# Substitutions in a minibinder against a DUF126 domain-containing protein

The starting design was a 78-residue, three-helix minibinder directed at a DUF126 domain-containing protein from Pseudomonadota.

Target sequence: MMALKSLVEGTASAPVLVLDAPISFWGGIDYLTGLIQDRSHPQNGKSIAGTCLVVSNIRGSGGTPGVLADTLRRGCGPAAIVIGYPDINTMTGIVVANRLYGSVFPMLLATPEQRAALVTGVRAVIDKDGSLALG

Starting design: MKEEEERDKEYLIKLLEAMKKALKKRIDDSDDEEKYKAYKEMLETAEKMQEEVEKAELSPEVIKALVEAAKKILNALQ

This is the structural model for those sequences.
């Protein structure tokens, strides 16, 4: 059980996917499939759909909030985000999606040590208070 | 109500100004390249967001969502 800082309150139960490099939701993800589409990304071709996505940073653009909100609405995005630094565009997209579509999508802030404890393939269960249980 | 919309918009602008101030401090205090780049991108985003808020007619629902988001972001920067 880890206690992470909650950037956006929500709940999720999903398998962890740890990314080895930052991603961009603008241009780096196929929003119909959730596949990483960046030839320079070490995990190009992997799907983020339905995962507890663990990443150090998300590279953003002004288009990210709308695209992320639509991706979440379609069910093609992650089920949760655990991130190393706050990201304005991502947080805005999640808050908009939760508020407009009634979703309960969580976004958590993790230290490098907390991120290192998260392992791809293990199921993470996230509660509203920012607690994360593996199992 | 138009008065509530104007109050919410003014509050959003104040939150964005506070966010920019906090980001500038984080940029000045950054001790690694990843932090520096992340906070610089956030500052640029906040500046663009404030410009759009000041000139656009936004629905009350969008303004309230943005206020909520800005409050959460500001809390994360403190």
């Amino acid at each position: 059980m880890m206690a992470l800082k909650s950037l956006v309150e929500g709940t999720a139960s999903a398998p962890v996917l740890v990314l080895d490099a930052p991603i961009s939701f603008w241009g780096g993800i196929d929003y119909l499939t959730g596949l990483i589409q960046d030839r320079s990304h070490p995990q190009n071709g992997k799907s983020i759909a339905g995962t507890c996505l663990v990443v150090s940073n998300i590279r953003g653009s002004g288009g990210t909030p709308g695209v992320l909100a639509d991706t979440l609405r379609r069910g093609c995005g992650p089920a949760a985000i655990v991130i190393g630094y706050p990201d304005i565009n991502t947080m805005t997209g999640i808050v908009v999606a939760n508020r407009l579509y009634g979703s309960v999508f969580p976004m958590l802030l993790a230290t490098p040590e907390q991120r290192a404890a998260l392992v791809t393939g293990v199921r993470a269960v996230i509660d509203k208070d920012g607690s994360l249980a593996l199992g | 109500m138009k008065e509530e919309e104007e109050r919410d918009k003014e509050y959003l602008i104040k939150l964005l100004e506070a966010m920019k101030k906090a980001l500038k401090k984080r940029i000045d205090d950054s001790d690694d390249e990843e932090k520096y780049k992340a906070y610089k991108e956030m500052l640029e985003t906040a500046e663009k967001m404030q410009e759009e808020v000041e000139k656009a007619e936004l629905s009350p629902e969008v303004i309230k969502a943005l206020v909520e988001a800005a409050k959460k972001i500001l809390n994360a920067l403190q």

All structures and changes in binding came from computation, not experiment.

Binder helix 2 lay against target Y85, P86 and I88, the last also reached by M19 of helix 1. Helix 3 covered target V8 and the helical surface formed by I88, M91, T92, V95 and V96, and its E68 made a salt bridge with target R99. Each design was made from the best one so far, termed the parent. Substitutions always refer to the binder.

## M42W/E68N

M42 in helix 2 rested on target P86 and I88, while E68 in helix 3 contacted target V95 and R99. Against the parent, M42W/E68N likely lost on binding. It had no reliable placement on the target. Either the bulky indole or the missing carboxylate could have been responsible.

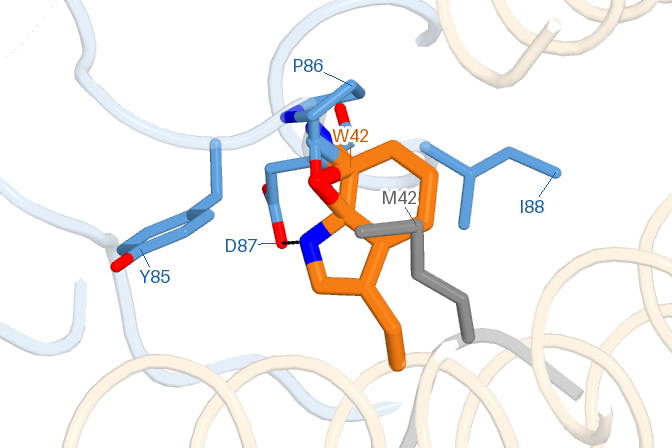
M42W near target Y85, P86, D87 and I88, with the old side chain gray, the new one orange and target residues blue. Throughout, dashed lines are the polar contacts of just the one model drawn; the text follows the consensus of the predictions, so the two can differ.

## E34K/Y39L/E61V/K64R

In helix 2, E34 touched target Y85 and Y39 had no stable partner. E61 and K64 in helix 3 grazed target R99. Binding was predicted to be impaired, and the orientation was uncertain. Removing two acidic side chains may have been unfavorable against a surface bearing arginines.

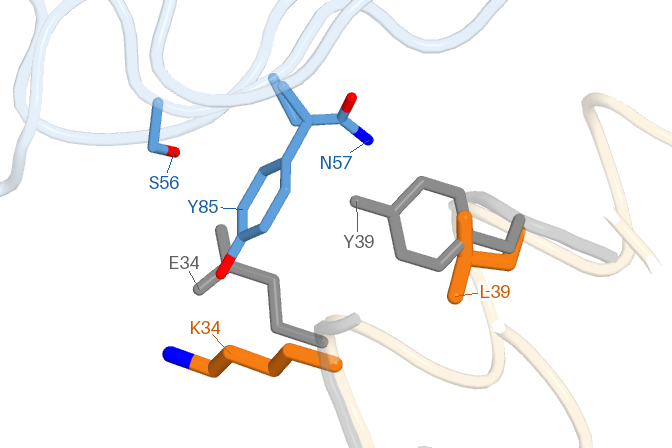
E34K and Y39L, overlaid on the parent's pose, near target S56, N57 and Y85.

## L23E/K72N

L23 in helix 1 brushed target I88, and K72 in helix 3 lay across target V8 and V95. The computed outcome of L23E/K72N for target engagement was a loss. No dependable complex emerged. Glutamate may have disturbed the binder's hydrophobic packing, or asparagine may have lacked lysine's reach.

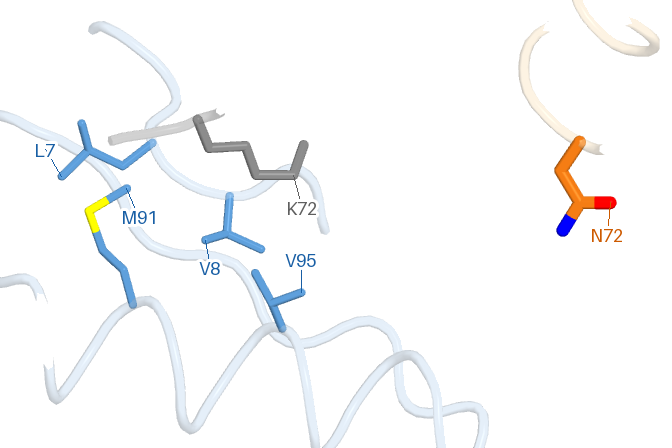
K72N, overlaid on the parent's pose, near target L7, V8, M91 and V95.

## D32E/E34Q/K64I/A76Q

Loop residue D32 and E34 bordered target Y85. K64 skimmed target R99, and A76 in helix 3 lightly touched target K5, L7 and P86. Relative to the parent, the variant reduced predicted binding. Its position was unresolved, and the mostly marginal original contacts offered no clear explanation.

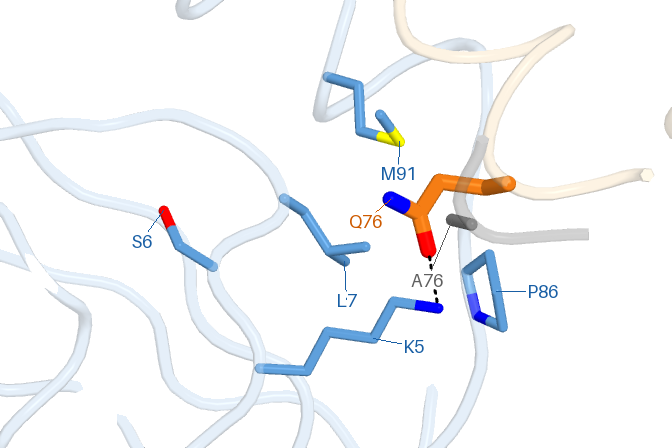
A76Q near target K5, S6, L7, P86 and M91.

## D32W/E68P

D32 had only slight contact with target Y85, whereas E68 touched target V95 and paired with R99. Incorporating D32W/E68P was expected to reduce affinity. The binder could not be placed with confidence. Proline removed the charge and probably distorted helix 3, although tryptophan may also have contributed.

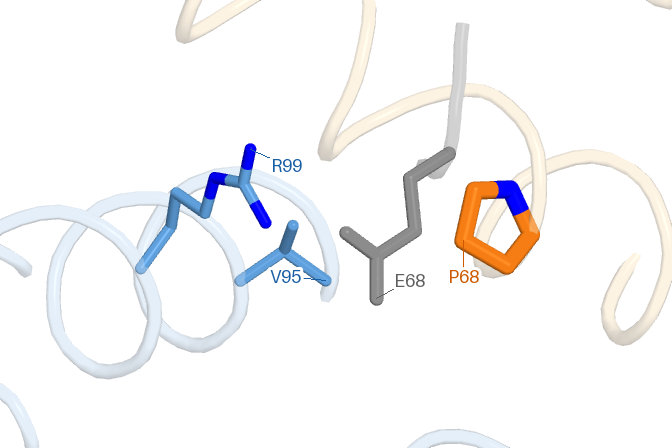
E68P near target V95 and R99.

## E34Y/M42R/A69L/A76F

E34 contacted target Y85, and M42 met target P86 and I88. In helix 3, A69 sat against target T92 and V95, and A76 was close to target K5, L7 and P86. In predicted binding, the design was a step backward, with no credible binding mode. Added bulk or a charge on the hydrophobic patch may have prevented close approach.

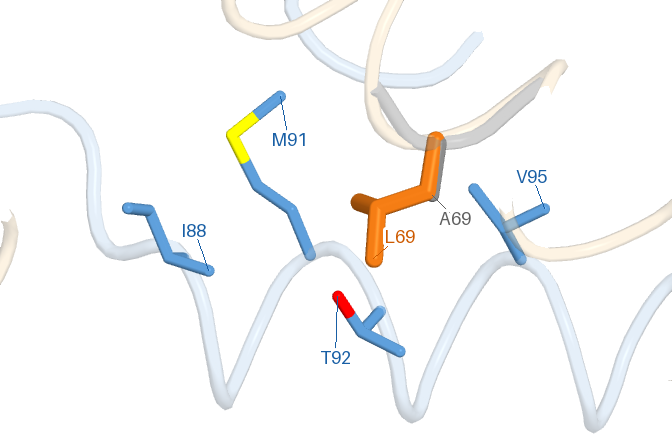
A69L, overlaid on the parent's pose, near target I88, M91, T92 and V95.

## E34P/M42R/E68M/N75Q

E34 and M42 lay along target Y85, P86 and I88, E68 paired with target R99, and N75 in helix 3 grazed target K5. Against the parent, this set likely lost on binding. Its placement was doubtful. A helical proline, arginine on a nonpolar patch and removal of the salt bridge were all plausible causes.

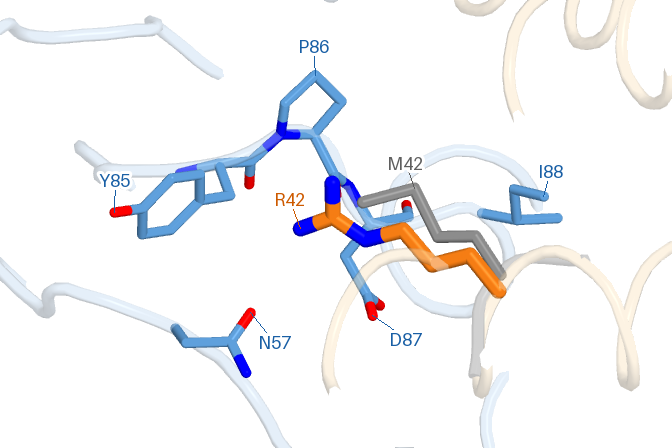
M42R, overlaid on the parent's pose, near target N57, Y85, P86, D87 and I88.

## K64E

K64 in helix 3 made only glancing contact with target R99. Binding of the K64E variant was predicted to be greatly improved, and it became the parent. E64 formed a salt bridge with R99, probably replacing repulsion with attraction.

The interface also shifted. E34 paired with target R115, A38 met target N57 and Y39 met target Y85, while M19, M42 and T45 no longer packed against target I88.

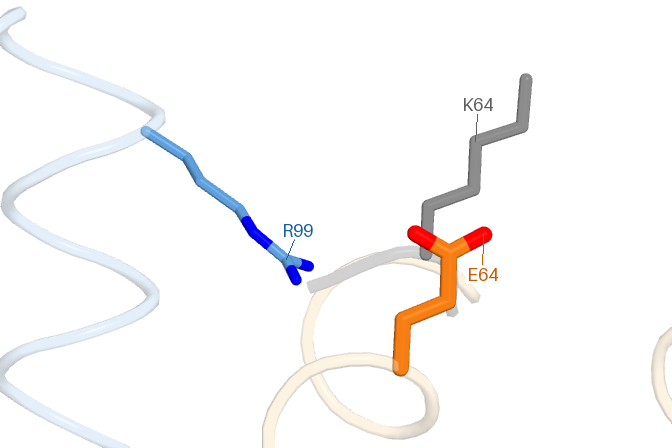
K64E near target R99.

## M19L/M42L/K48T/A69H

M19 now only brushed target I88, and K48 in helix 2 skirted target S61 and G62. M42 rested on target Y85 and P86, and A69 on target M91. The modelled outcome for engagement was a large loss, without a trustworthy pose. Histidine may have crowded the space alanine occupied, but its effect was not isolated.

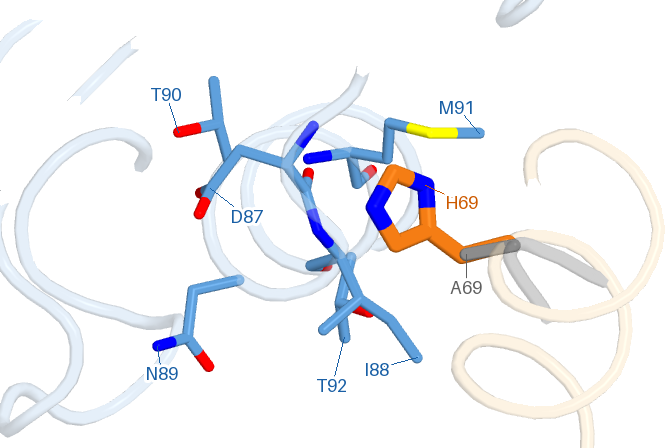
A69H, overlaid on the parent's pose, near target I88, M91 and T92.

## K72G

K72 hydrogen-bonded to the backbone of target S6 and lay against target M91. K72G sharply reduced predicted binding, leaving the binder's position uncertain. Glycine could supply neither contact and may have loosened the helix. Like the earlier design containing K72N, this suggested a need for a long side chain here.

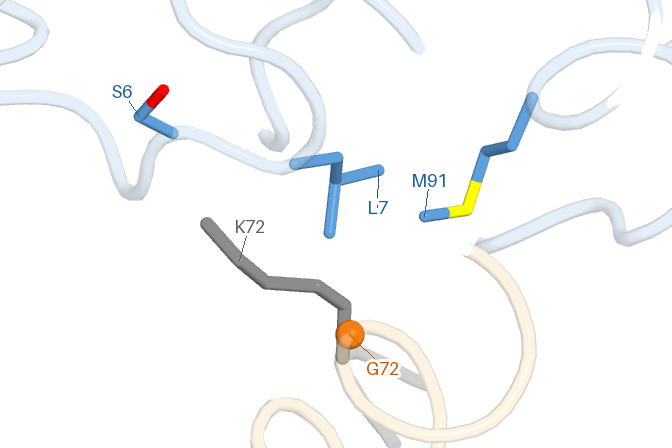
K72G near target S6, L7 and M91.

## L66Y/A76L

In helix 3, L66 contacted target I88 and T92, and A76 just reached target L109. Incorporating L66Y/A76L was expected to boost affinity, and both substitutions were carried forward.

Y66 kept the leucine's contacts, extended to target P65 and N89, and hydrogen-bonded to N89. L76 settled against target L109, while M42 lost target Y85. Either larger side chain may have helped by filling unused space.

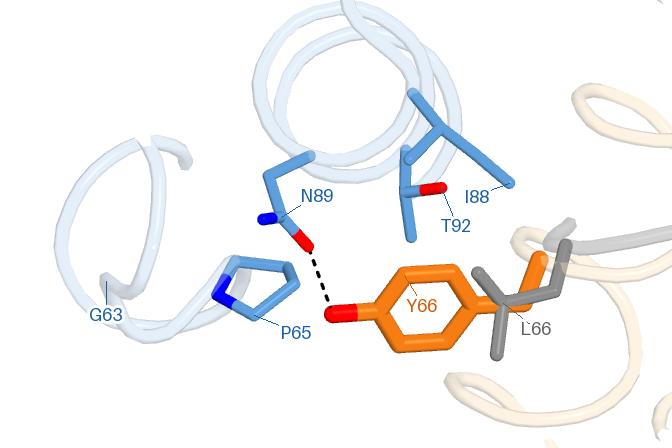
L66Y near target P65, I88, N89 and T92.

## E34N/T45W

E34 touched target Y85 and paired with R115. T45 in helix 2 lay loosely among target S61, D87, I88 and N89. In predicted binding, E34N/T45W was a long step backward. No reliable arrangement was found. Asparagine could not maintain the salt bridge, and tryptophan may have been too large for its site.

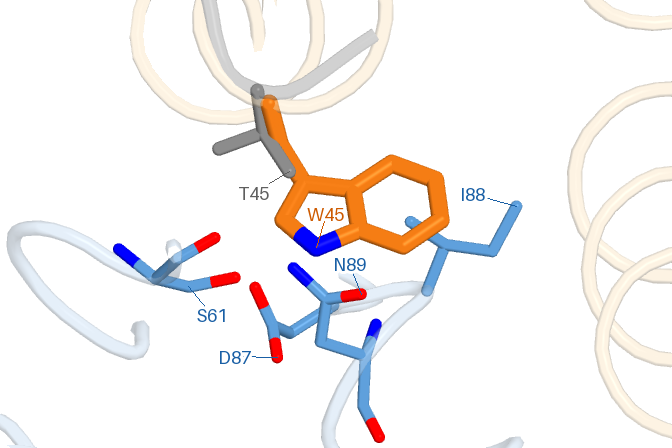
T45W, overlaid on the parent's pose, near target S61, D87, I88 and N89.

## A38L

A38 in helix 2 sat against target N57 and Y85. Against the parent, A38L likely lost on binding by a wide margin. Leucine kept both neighbors, but E34 lost target Y85 and R115, and Y66 packed less closely with target N89. The branched side chain may have displaced the surrounding interface.

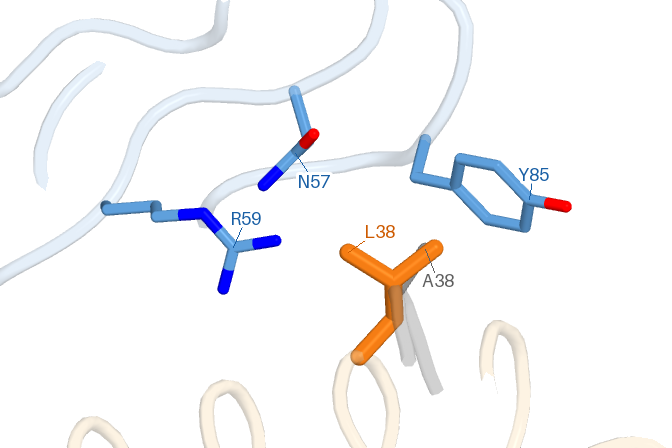
A38L near target N57, R59 and Y85.

## A38Y/Y39V/Y66F/A70V

A38 contacted target N57 and Y85, and Y39 also touched Y85. Y66 hydrogen-bonded to target N89, and A70 in helix 3 grazed target I88. Predicted binding was severely impaired, and the pose was ambiguous. Phenylalanine lacked the hydrogen-bonding hydroxyl, but altered packing at the other positions could equally have mattered.

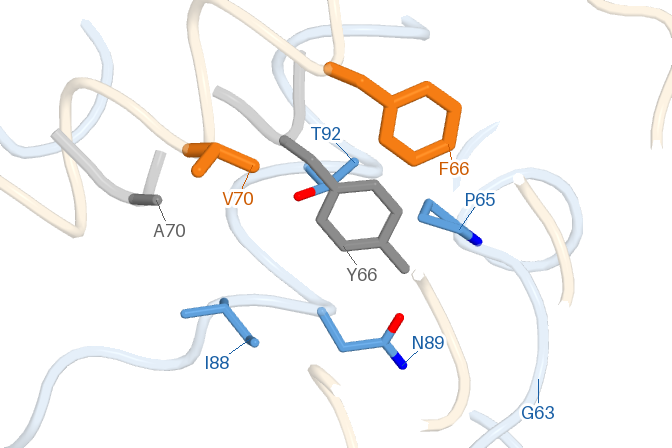
Y66F and A70V near target P65, I88, N89 and T92.

## A38K

A38 again started against target N57 and Y85. The computed outcome of A38K for engagement was a large loss. Lysine retained those neighbors, M42 and T45 regained target I88, and E61 reached target L100. However, E34 lost target Y85 and R115, and Y39 lost Y85. As with leucine, the longer side chain apparently unsettled this end of helix 2.

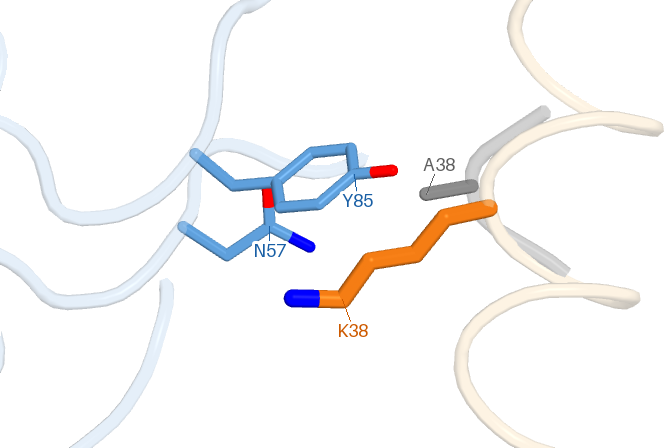
A38K near target N57 and Y85, with the parent overlaid on the new pose.

## K37E/A38S/E41H/A65G

In helix 2, K37 had no stable partner, A38 met target N57 and Y85, and E41 lay on target R59 while hydrogen-bonding to the G60 backbone. A65 in helix 3 touched target V95. The variant improved predicted binding and became the parent.

S38 hydrogen-bonded to target N57 and kept Y85. H41 lay against target R59 and G60 and hydrogen-bonded to the I58 backbone. E37 had no steady contact, and G65 only skimmed target T92, V95 and R99. A better polar fit to the loop was plausible, although no substitution could be credited alone.

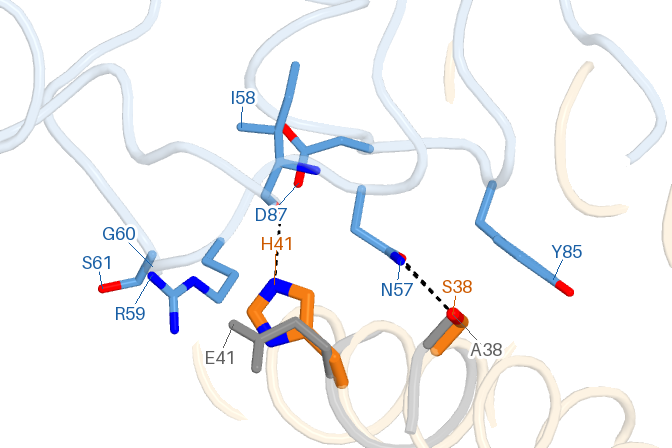
E41H and A38S near target N57, I58, R59, G60 and Y85.

## H41Q/Y66Q

H41 engaged target I58, R59 and G60, while Y66 contacted target P65, I88, N89 and T92. Incorporating H41Q/Y66Q was expected to leave affinity about the same, and the parent was retained. Q41 only brushed the loop, Q66 kept target T92, and A69 gained target I88. The contacts did not explain the tie, which suggested that neither ring was essential.

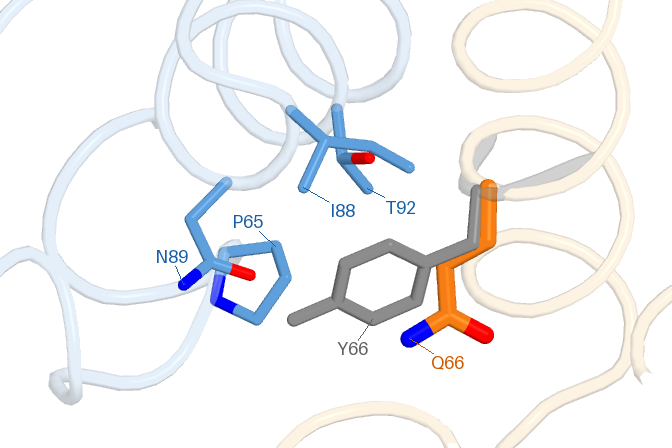
Y66Q near target P65, I88, N89 and T92.

## S38Y/I73W

S38 hydrogen-bonded to target N57 and touched Y85, and I73 in helix 3 covered target P86, I88 and M91. In predicted binding, S38Y/I73W was neither a clear gain nor a clear loss, and it was not kept.

Y38 contacted target Y85 and P86 and hydrogen-bonded to the P86 backbone. W73 and M42 added target D87, and M19 and M42 regained target I88. E34 lost target R115, Y39 lost Y85 and H41 lost R59. Gains and losses may have cancelled, so bulk at position 38 was tolerable in some settings.

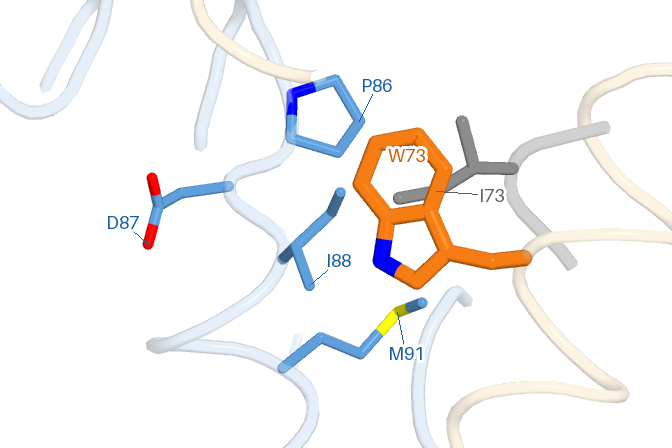
I73W near target P86, D87, I88 and M91.

## L16M/E34L/E68N/I73R

L16 in helix 1 grazed target I88. E34 and E68 paired with target R115 and R99, respectively, and I73 covered target P86, I88 and M91. Against the parent, the design likely lost heavily on binding. It had no dependable placement, perhaps because it removed both carboxylates and put a charge on the hydrophobic patch.

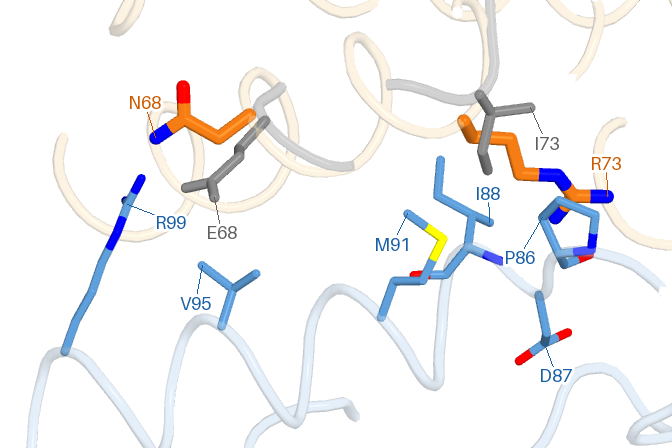
I73R and E68N, overlaid on the parent's pose, near target P86, I88, M91, V95 and R99.

## Final design and target preferences

The best design carried K37E/A38S/E41H/K64E/A65G/L66Y/A76L. Its interface was modelled with confidence, and its predicted binding was far better than that of the starting design.

Final sequence: MKEEEERDKEYLIKLLEAMKKALKKRIDDSDDEEKYESYKHMLETAEKMQEEVEKAELSPEVIEGYVEAAKKILNLLQ

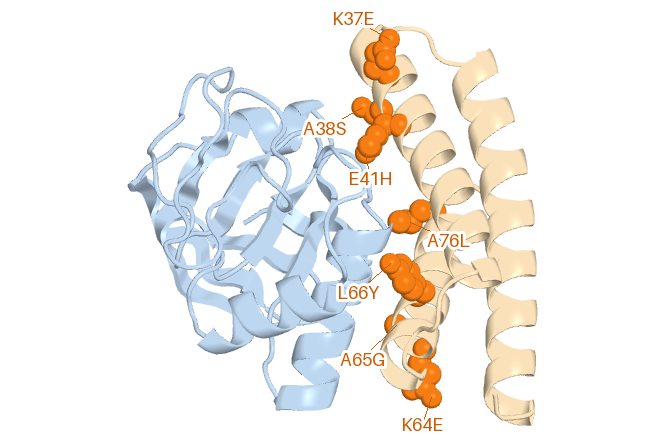
The final complex, with the target pale blue, the binder pale orange and side chains that differ from the start as orange spheres.

The predictions favored acidic binder residues facing the target's arginines: E64 and E68 at R99, and E34 at R115. K64E was the only gain traced to a single substitution. They also favored nonpolar cover for target P86, I88 and M91, supplied by binder M42, M49, A69 and I73, and a long lysine at position 72 that reached the target S6 backbone.

Around this core, binder S38 and H41 offered hydrogen bonds to the target's N57–G60 loop, Y39 rested on target Y85, and Y66 reached target P65 and N89. These positions allowed some variation, since paired changes involving 38, 41 and 66 tied with their parent.

The clearest choices to avoid were glycine at 72 and leucine or lysine at 38. Removing the glutamate at 34 or 68, placing arginine at 42 or 73, enlarging A69 and introducing helical prolines also accompanied predicted losses, though only in combination with other substitutions.